# Side-chain swaps in a minibinder against Helicobacter pylori ClpS

The binder covers a helical face and the neighboring N-terminal loop of ClpS, the ATP-dependent Clp protease adapter protein of Helicobacter pylori. All structures and binding effects described here are predicted by computation, not measured.

Target sequence: MKMYNIPTPTMAQVIMVDDPITTTEFVISALRDFFDKSLEEAKALTSSIHRDGEGVCGVYPYDIARHRAAWVRDKAKALEFPLKLLVEEIK

Starting binder, 76 residues: GSGPYEVTEEVEELFEKILEKIKEADGELFDEFYNLLKKRSPQEQSSLLALLIDLYNRSPNFKATLENVKFFWRNQ

Predicted structure:
Amino acid sequence: MKMYNIPTPTMAQVIMVDDPITTTEFVISALRDFFDKSLEEAKALTSSIHRDGEGVCGVYPYDIARHRAAWVRDKAKALEFPLKLLVEEIK
Amino acid sequence: GSGPYEVTEEVEELFEKILEKIKEADGELFDEFYNLLKKRSPQEQSSLLALLIDLYNRSPNFKATLENVKFFWRNQ
Repeated sequence: MKMYNIPTPTMAQVIMVDDPITTTEFVISALRDFFDKSLEEAKALTSSIHRDGEGVCGVYPYDIARHRAAWVRDKAKALEFPLKLLVEEIK
Repeated sequence: GSGPYEVTEEVEELFEKILEKIKEADGELFDEFYNLLKKRSPQEQSSLLALLIDLYNRSPNFKATLENVKFFWRNQ
């Protein structure tokens, strides 16, 4: 059987930035639905984002990080929330 | 990278199982997608493979999923 020797993917972190308009309920649901957080993890991270101004939602292969951030941003835009997500490559 | 890349053999072998469905669904999309892959490093190719597998597992509408991937890649 051939051993798969797949290159390590380029990795990135998704950072969610706090703002005064986006609701707590939306942030919690986005963290659960798109960043695979449990309810308790999502609540804690939502509080941390509010306290610190931003927080890391997760670390993924670069293209996954971009795609999930874009989906959340699209959902936020549909609700007229100005939620900002950053995707930063990890070296 | 230090120049144009080819899709690595290991990535291509795993892609082939998914790519057959992509090619049958939309040959023009497949060709553009494959040509964009050649411009990426092996690590970037692996990142895209990871996305395709993730989306294939999460989406019942594979063609719509590929259109989303194509859009994000064209805007890099």

Binder helix 3 runs from target P7, P9 and T10 across the stretch from P61 to R68, while helix 4 meets target H67. Each mutant is built on, and compared with, the incumbent, the best design so far. All swaps are in the binder.

1. F72I replaces a helix 4 phenylalanine that rests against target H67. The F72I form probably grips the target less tightly in the prediction, and the starting design stays. I72 touches target H67 and A70, but binder L55 loses H67, suggesting that the branched side chain disturbs packing around the histidine.

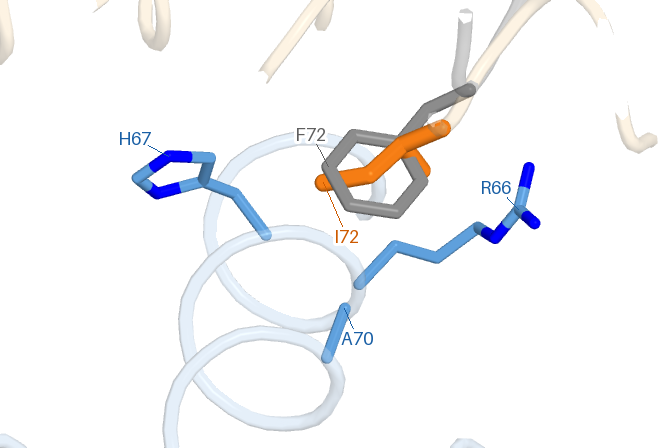
F72I beside target R66, H67 and A70, with the old side chain gray, the new one orange and target residues blue. Each close-up shows one of several predicted models, with close polar atoms joined by dashes; only those that persist from model to model count as bonds in the text.

2. A50F enlarges a helix 3 alanine that touches target P61. Introduced into the incumbent, it produces a large gain in predicted binding and is kept. F50 reaches both target P9 and P61, and binder Y5 gains target M11. Aromatic rings pack well against prolines, so this one likely fills space that alanine leaves empty.

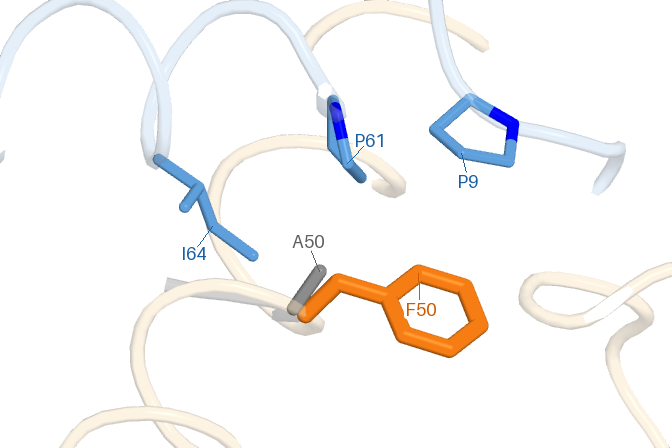
A50F with target P9, P61 and I64.

3. E12Y changes a helix 1 glutamate that grazes target M3, N5 and I6, and L55Q a helix 3 leucine lying against target H67. The pair gives a predicted affinity that is severely compromised, and is dropped. Y12 hydrogen-bonds to the target M3 backbone and Q55 to target H67, but binder L48 and F72 lose their packing against target D63. The new bonds may not repay the cost of burying polar groups.

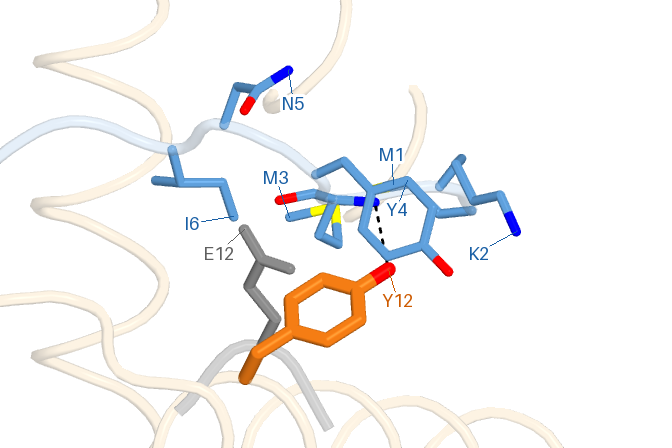
E12Y with target M1, K2, M3, Y4, N5 and I6.

4. L48Y and L51S replace helix 3 leucines, both touching target D63 and the second also I64 and H67. The predicted binding verdict is roughly neutral, and the incumbent stays. Both new residues touch only target D63, while binder L55 and F72 gain target W71, perhaps offsetting serine's shorter reach.

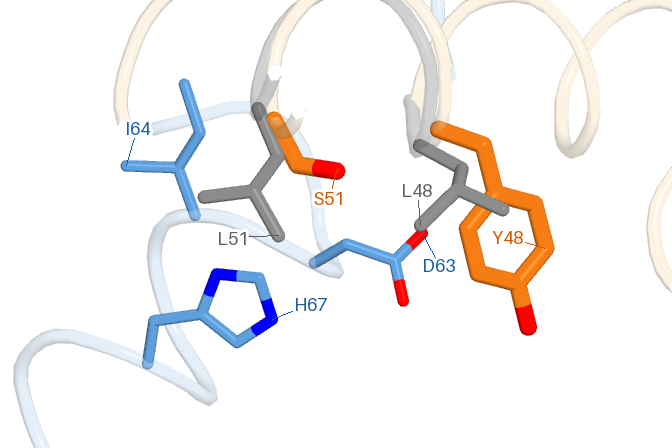
L51S and L48Y with target D63, I64 and H67.

5. E12L replaces the glutamate skimming target M3, N5 and I6, and S41L a loop serine with no stable target contact. Relative to the incumbent, the pair makes a better predicted binder, and both are carried forward. L12 settles against target M3, while L41 has no steady partner. A nonpolar match with methionine is a plausible cause, though neither swap is tested alone.

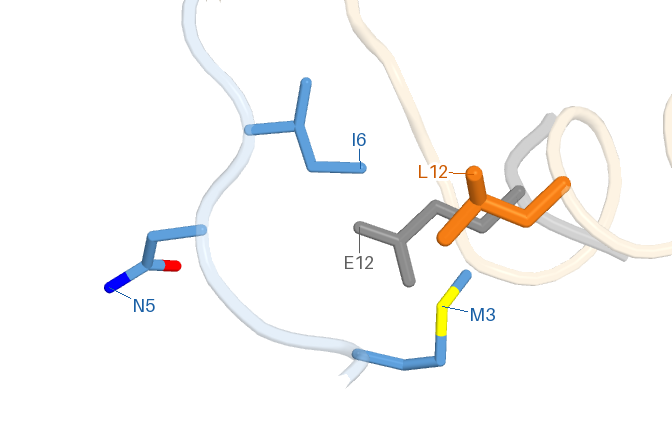
E12L with target M3, N5 and I6.

6. D54F removes a helix 3 aspartate that touches target I64 and pairs with R68; L55T and F72Y alter residues on target H67, the latter also on D63. Predicted binding suffers heavily, and the mutant is dropped. No reliable placement on the target emerges, so new contacts are unknown. Losing the salt bridge and adding hydroxyls near the histidine could both contribute.

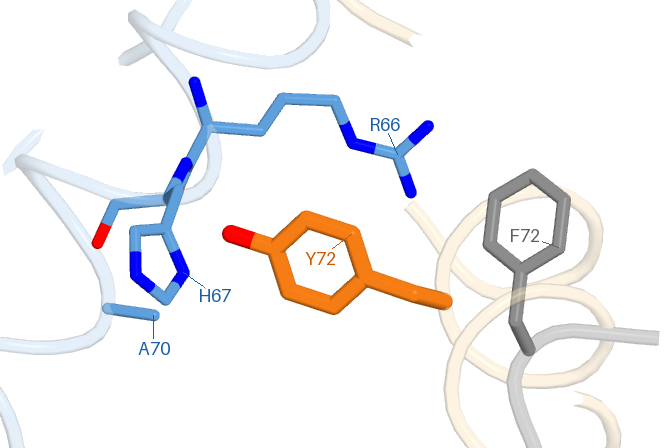
F72Y with target R66, H67 and A70, the old binder overlaid on the new pose.

7. E44G, L49I and L55I all lie in helix 3, where E44 grazes target T10 and D63, L49 has no steady partner and L55 meets target H67. This form is predicted to grip the target more tightly and becomes the incumbent. G44 brushes target D63, I49 brushes target M3 and I6, and I55 keeps target H67. These small changes explain little, though removing a negative charge near target D63 may help.

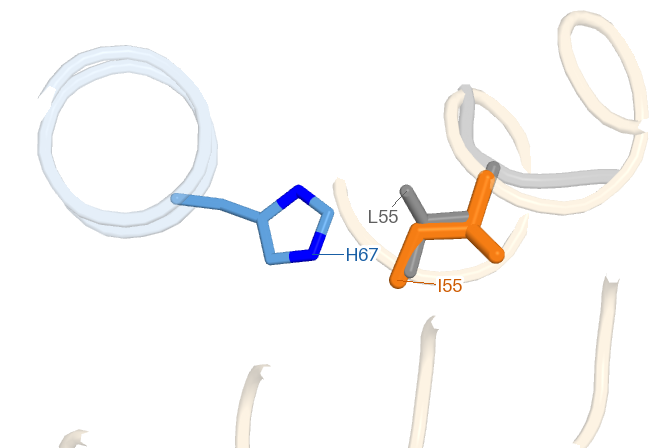
L55I with target H67.

8. V7F enlarges a loop valine touching target I6, and N68R replaces a helix 4 asparagine whose backbone hydrogen-bonds to target H67. Together they produce essentially no net change in predicted binding and are not kept. F7 adds target M3, and binder R68 adds target W71 while retaining the backbone bond. These contacts may be too peripheral to matter.

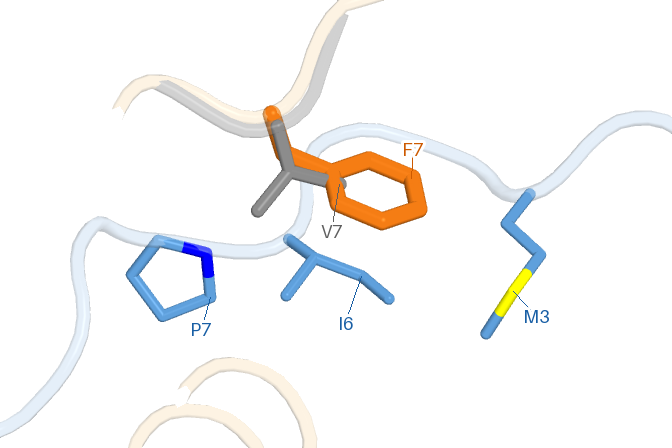
V7F with target M3, I6 and P7.

9. N68V changes only that asparagine, with its backbone bond to target H67. It gives a computed affinity that is compromised, so the asparagine stays. V68 touches target W71 without the bond, and binder N75 loses target R66 and A70. Valine suits helices poorly and may unsettle the seating of helix 4.

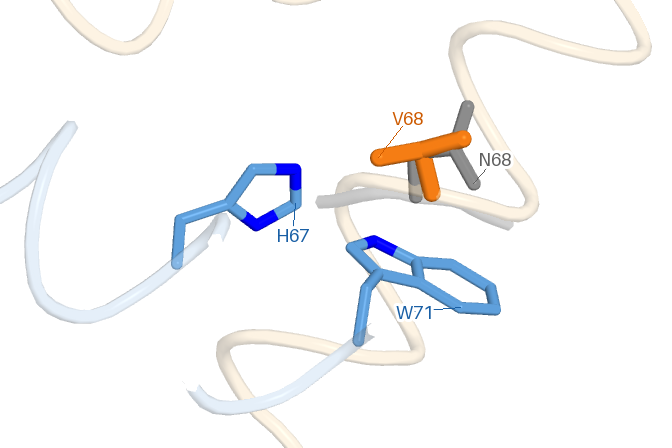
N68V with target H67 and W71.

10. Q43I, G44N and S46T alter the start of helix 3. Q43 touches target P7 and bonds backbone to backbone with T10; G44 grazes target D63; S46 bonds to the target P7 backbone and touches P9. The predicted verdict is strongly unfavorable, and the incumbent stands. Both bonds survive and N44 meets target Y62, but the binder shifts and its Y5 leaves target P9 and M11. Added bulk or branching may crowd this close approach.

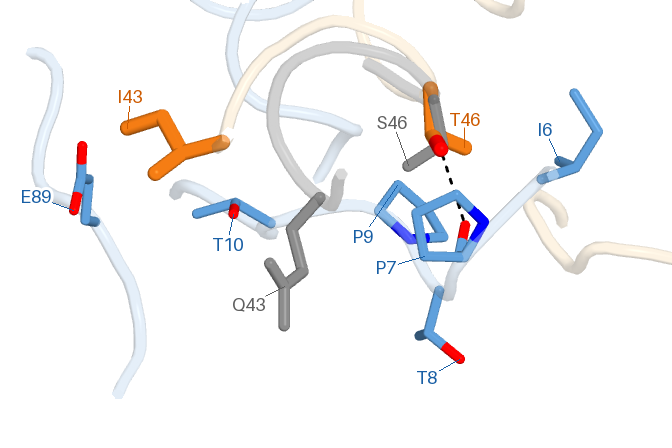
S46T and Q43I with target I6, P7, T8, P9, T10 and E89.

11. F50K replaces the ring on target P9, and I55L restores leucine beside target H67. Relative to the incumbent, they make a far poorer predicted binder and are discarded. The modelled complex is too uncertain to assign contacts. Because leucine serves at position 55 in earlier incumbents, trading the ring for a charge is the likelier cause.

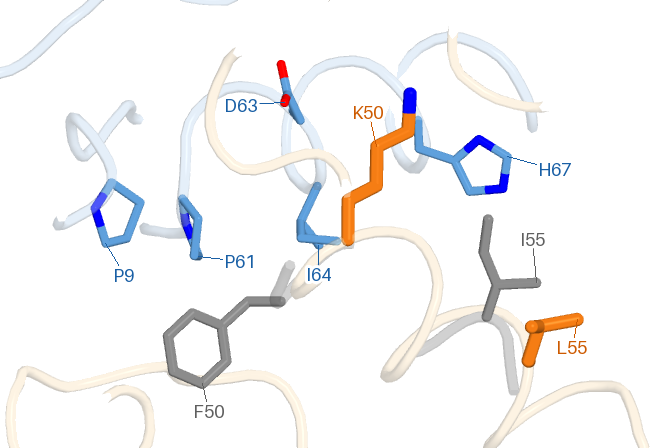
F50K and I55L with target P9, P61, D63, I64 and H67.

12. L41I changes a loop residue without a steady partner, and D54H the aspartate paired with target R68. R58G removes a helix 3 arginine that bonds to the target D33 backbone, pairs with D36 and lies against the like-charged R68. Predicted binding suffers greatly, and none is kept. No dependable pose is found; the loss of both salt bridges is a plausible reason.

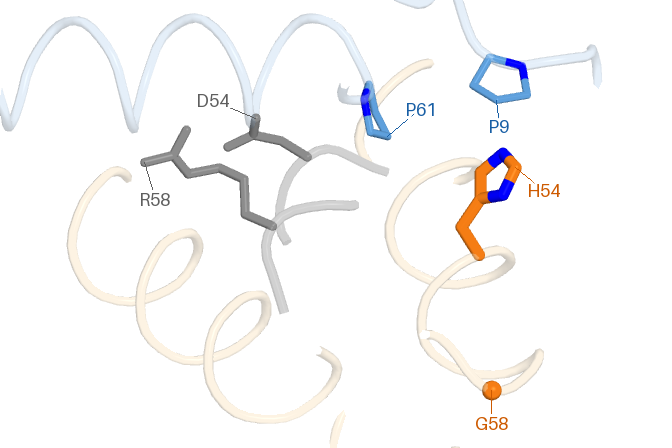
R58G and D54H with target P9 and P61, the old binder overlaid on the new pose.

13. Q43L replaces the glutamine on target P7 and T10, and L48K the leucine against target D63. This form is expected to grip the target far less tightly and is dropped. L43 touches target T10 and Y62 but lacks the backbone bond. K48 forms a salt bridge with target D63 as binder R40 loses its own, so the lysine may merely displace an existing partner.

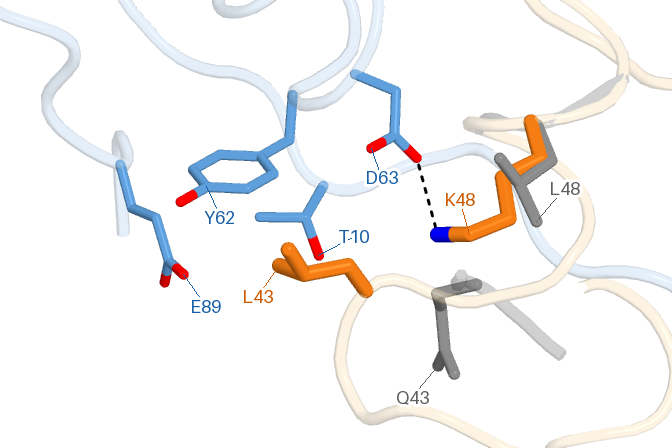
Q43L and L48K with target T10, Y62, D63 and E89, the old binder overlaid on the new pose.

14. W73L shrinks a helix 4 tryptophan that makes no lasting target contact. Introduced into the incumbent, it produces a slight gain in predicted binding and is kept. L73 also lacks a partner, but binder F71 gains target H67 as binder N68 loses its bond there. Helix 4 may settle a little differently.

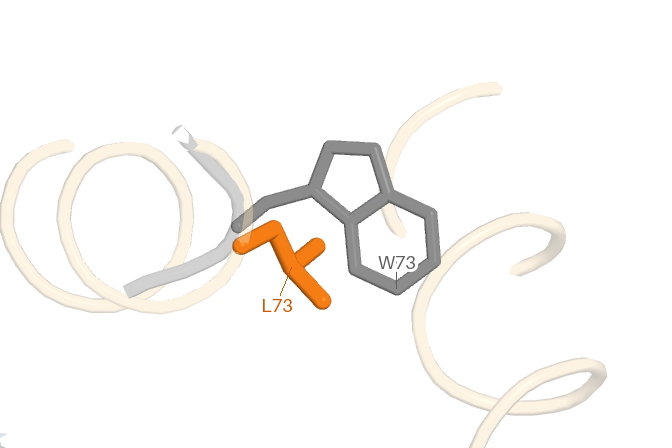
W73L, with no target residue near enough to draw.

15. E9P replaces a helix 1 glutamate with no stable target contact. It gives a modelled affinity that is essentially conserved, and the incumbent stays. The proline finds no steady partner either, although binder S2 and E16 reach target V59 and M1, respectively. Proline is often tolerated at the start of a helix, which may apply here.

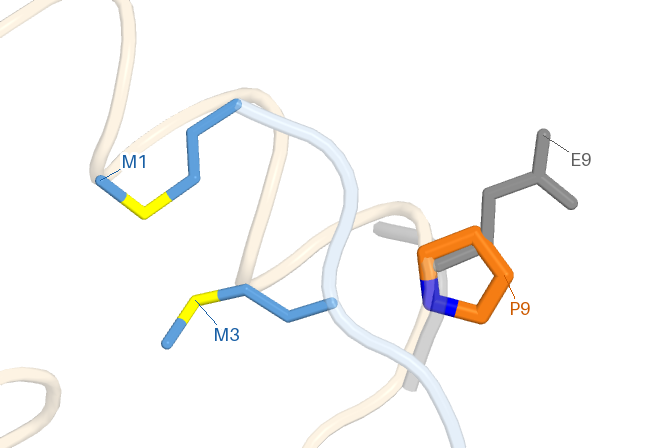
E9P with target M1 and M3.

16. T8Q changes a loop threonine just before helix 1, also without a steady target contact. The predicted binding verdict is unfavorable, and threonine stays. Q8 gains no partner, and despite new contacts with target M1 and M3, binder P42 and Q43 lose target P7. Threonine may cap helix 1 and so position the interface indirectly.

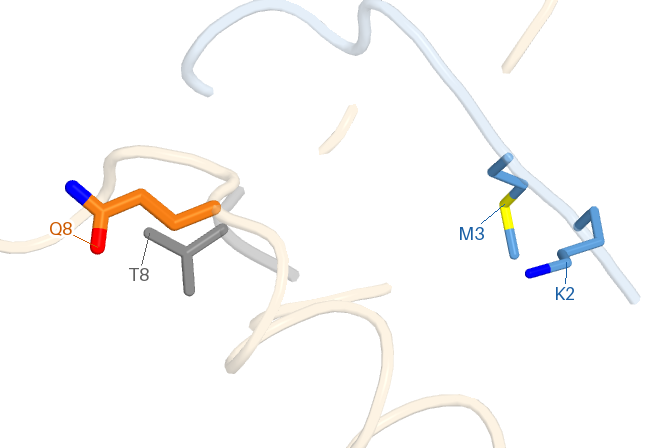
T8Q with target K2 and M3.

The best design overall is mutant 14, which carries E12L, S41L, E44G, L49I, A50F, L55I and W73L. It is predicted to bind far better than the start, with a confidently modelled interface.

Final sequence: GSGPYEVTEEVLELFEKILEKIKEADGELFDEFYNLLKKRLPQGQSSLIFLLIDIYNRSPNFKATLENVKFFLRNQ

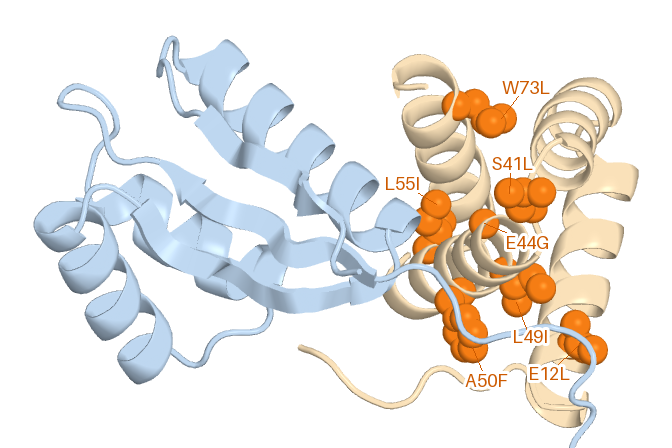
The final complex, with the target pale blue, the binder pale orange and side chains that differ from the start as orange spheres.

The predictions favor an interface carried by binder helix 3, with the clearest support for an aromatic ring at position 50 against target P9. They also favor aliphatic side chains at 55, on target H67, and at 12, on target M3 and I6, although that evidence comes from combined swaps. Phenylalanine is probably preferred at 72, while leucines 48 and 51 tolerate joint replacement by tyrosine and serine.

Around this packing, the favored designs keep matched polar groups: binder R40 and S47 on target D63, binder D54 on target R68, binder R58 on target D36, and binder Q43 and S46 along the target's N-terminal backbone. The predictions disfavor valine at 68 and glutamine at 8, along with combinations that put lysine at 48 or 50, make 55 polar, or replace Q43 or D54. Extra contacts with the target's extreme N-terminus do not by themselves improve predicted binding.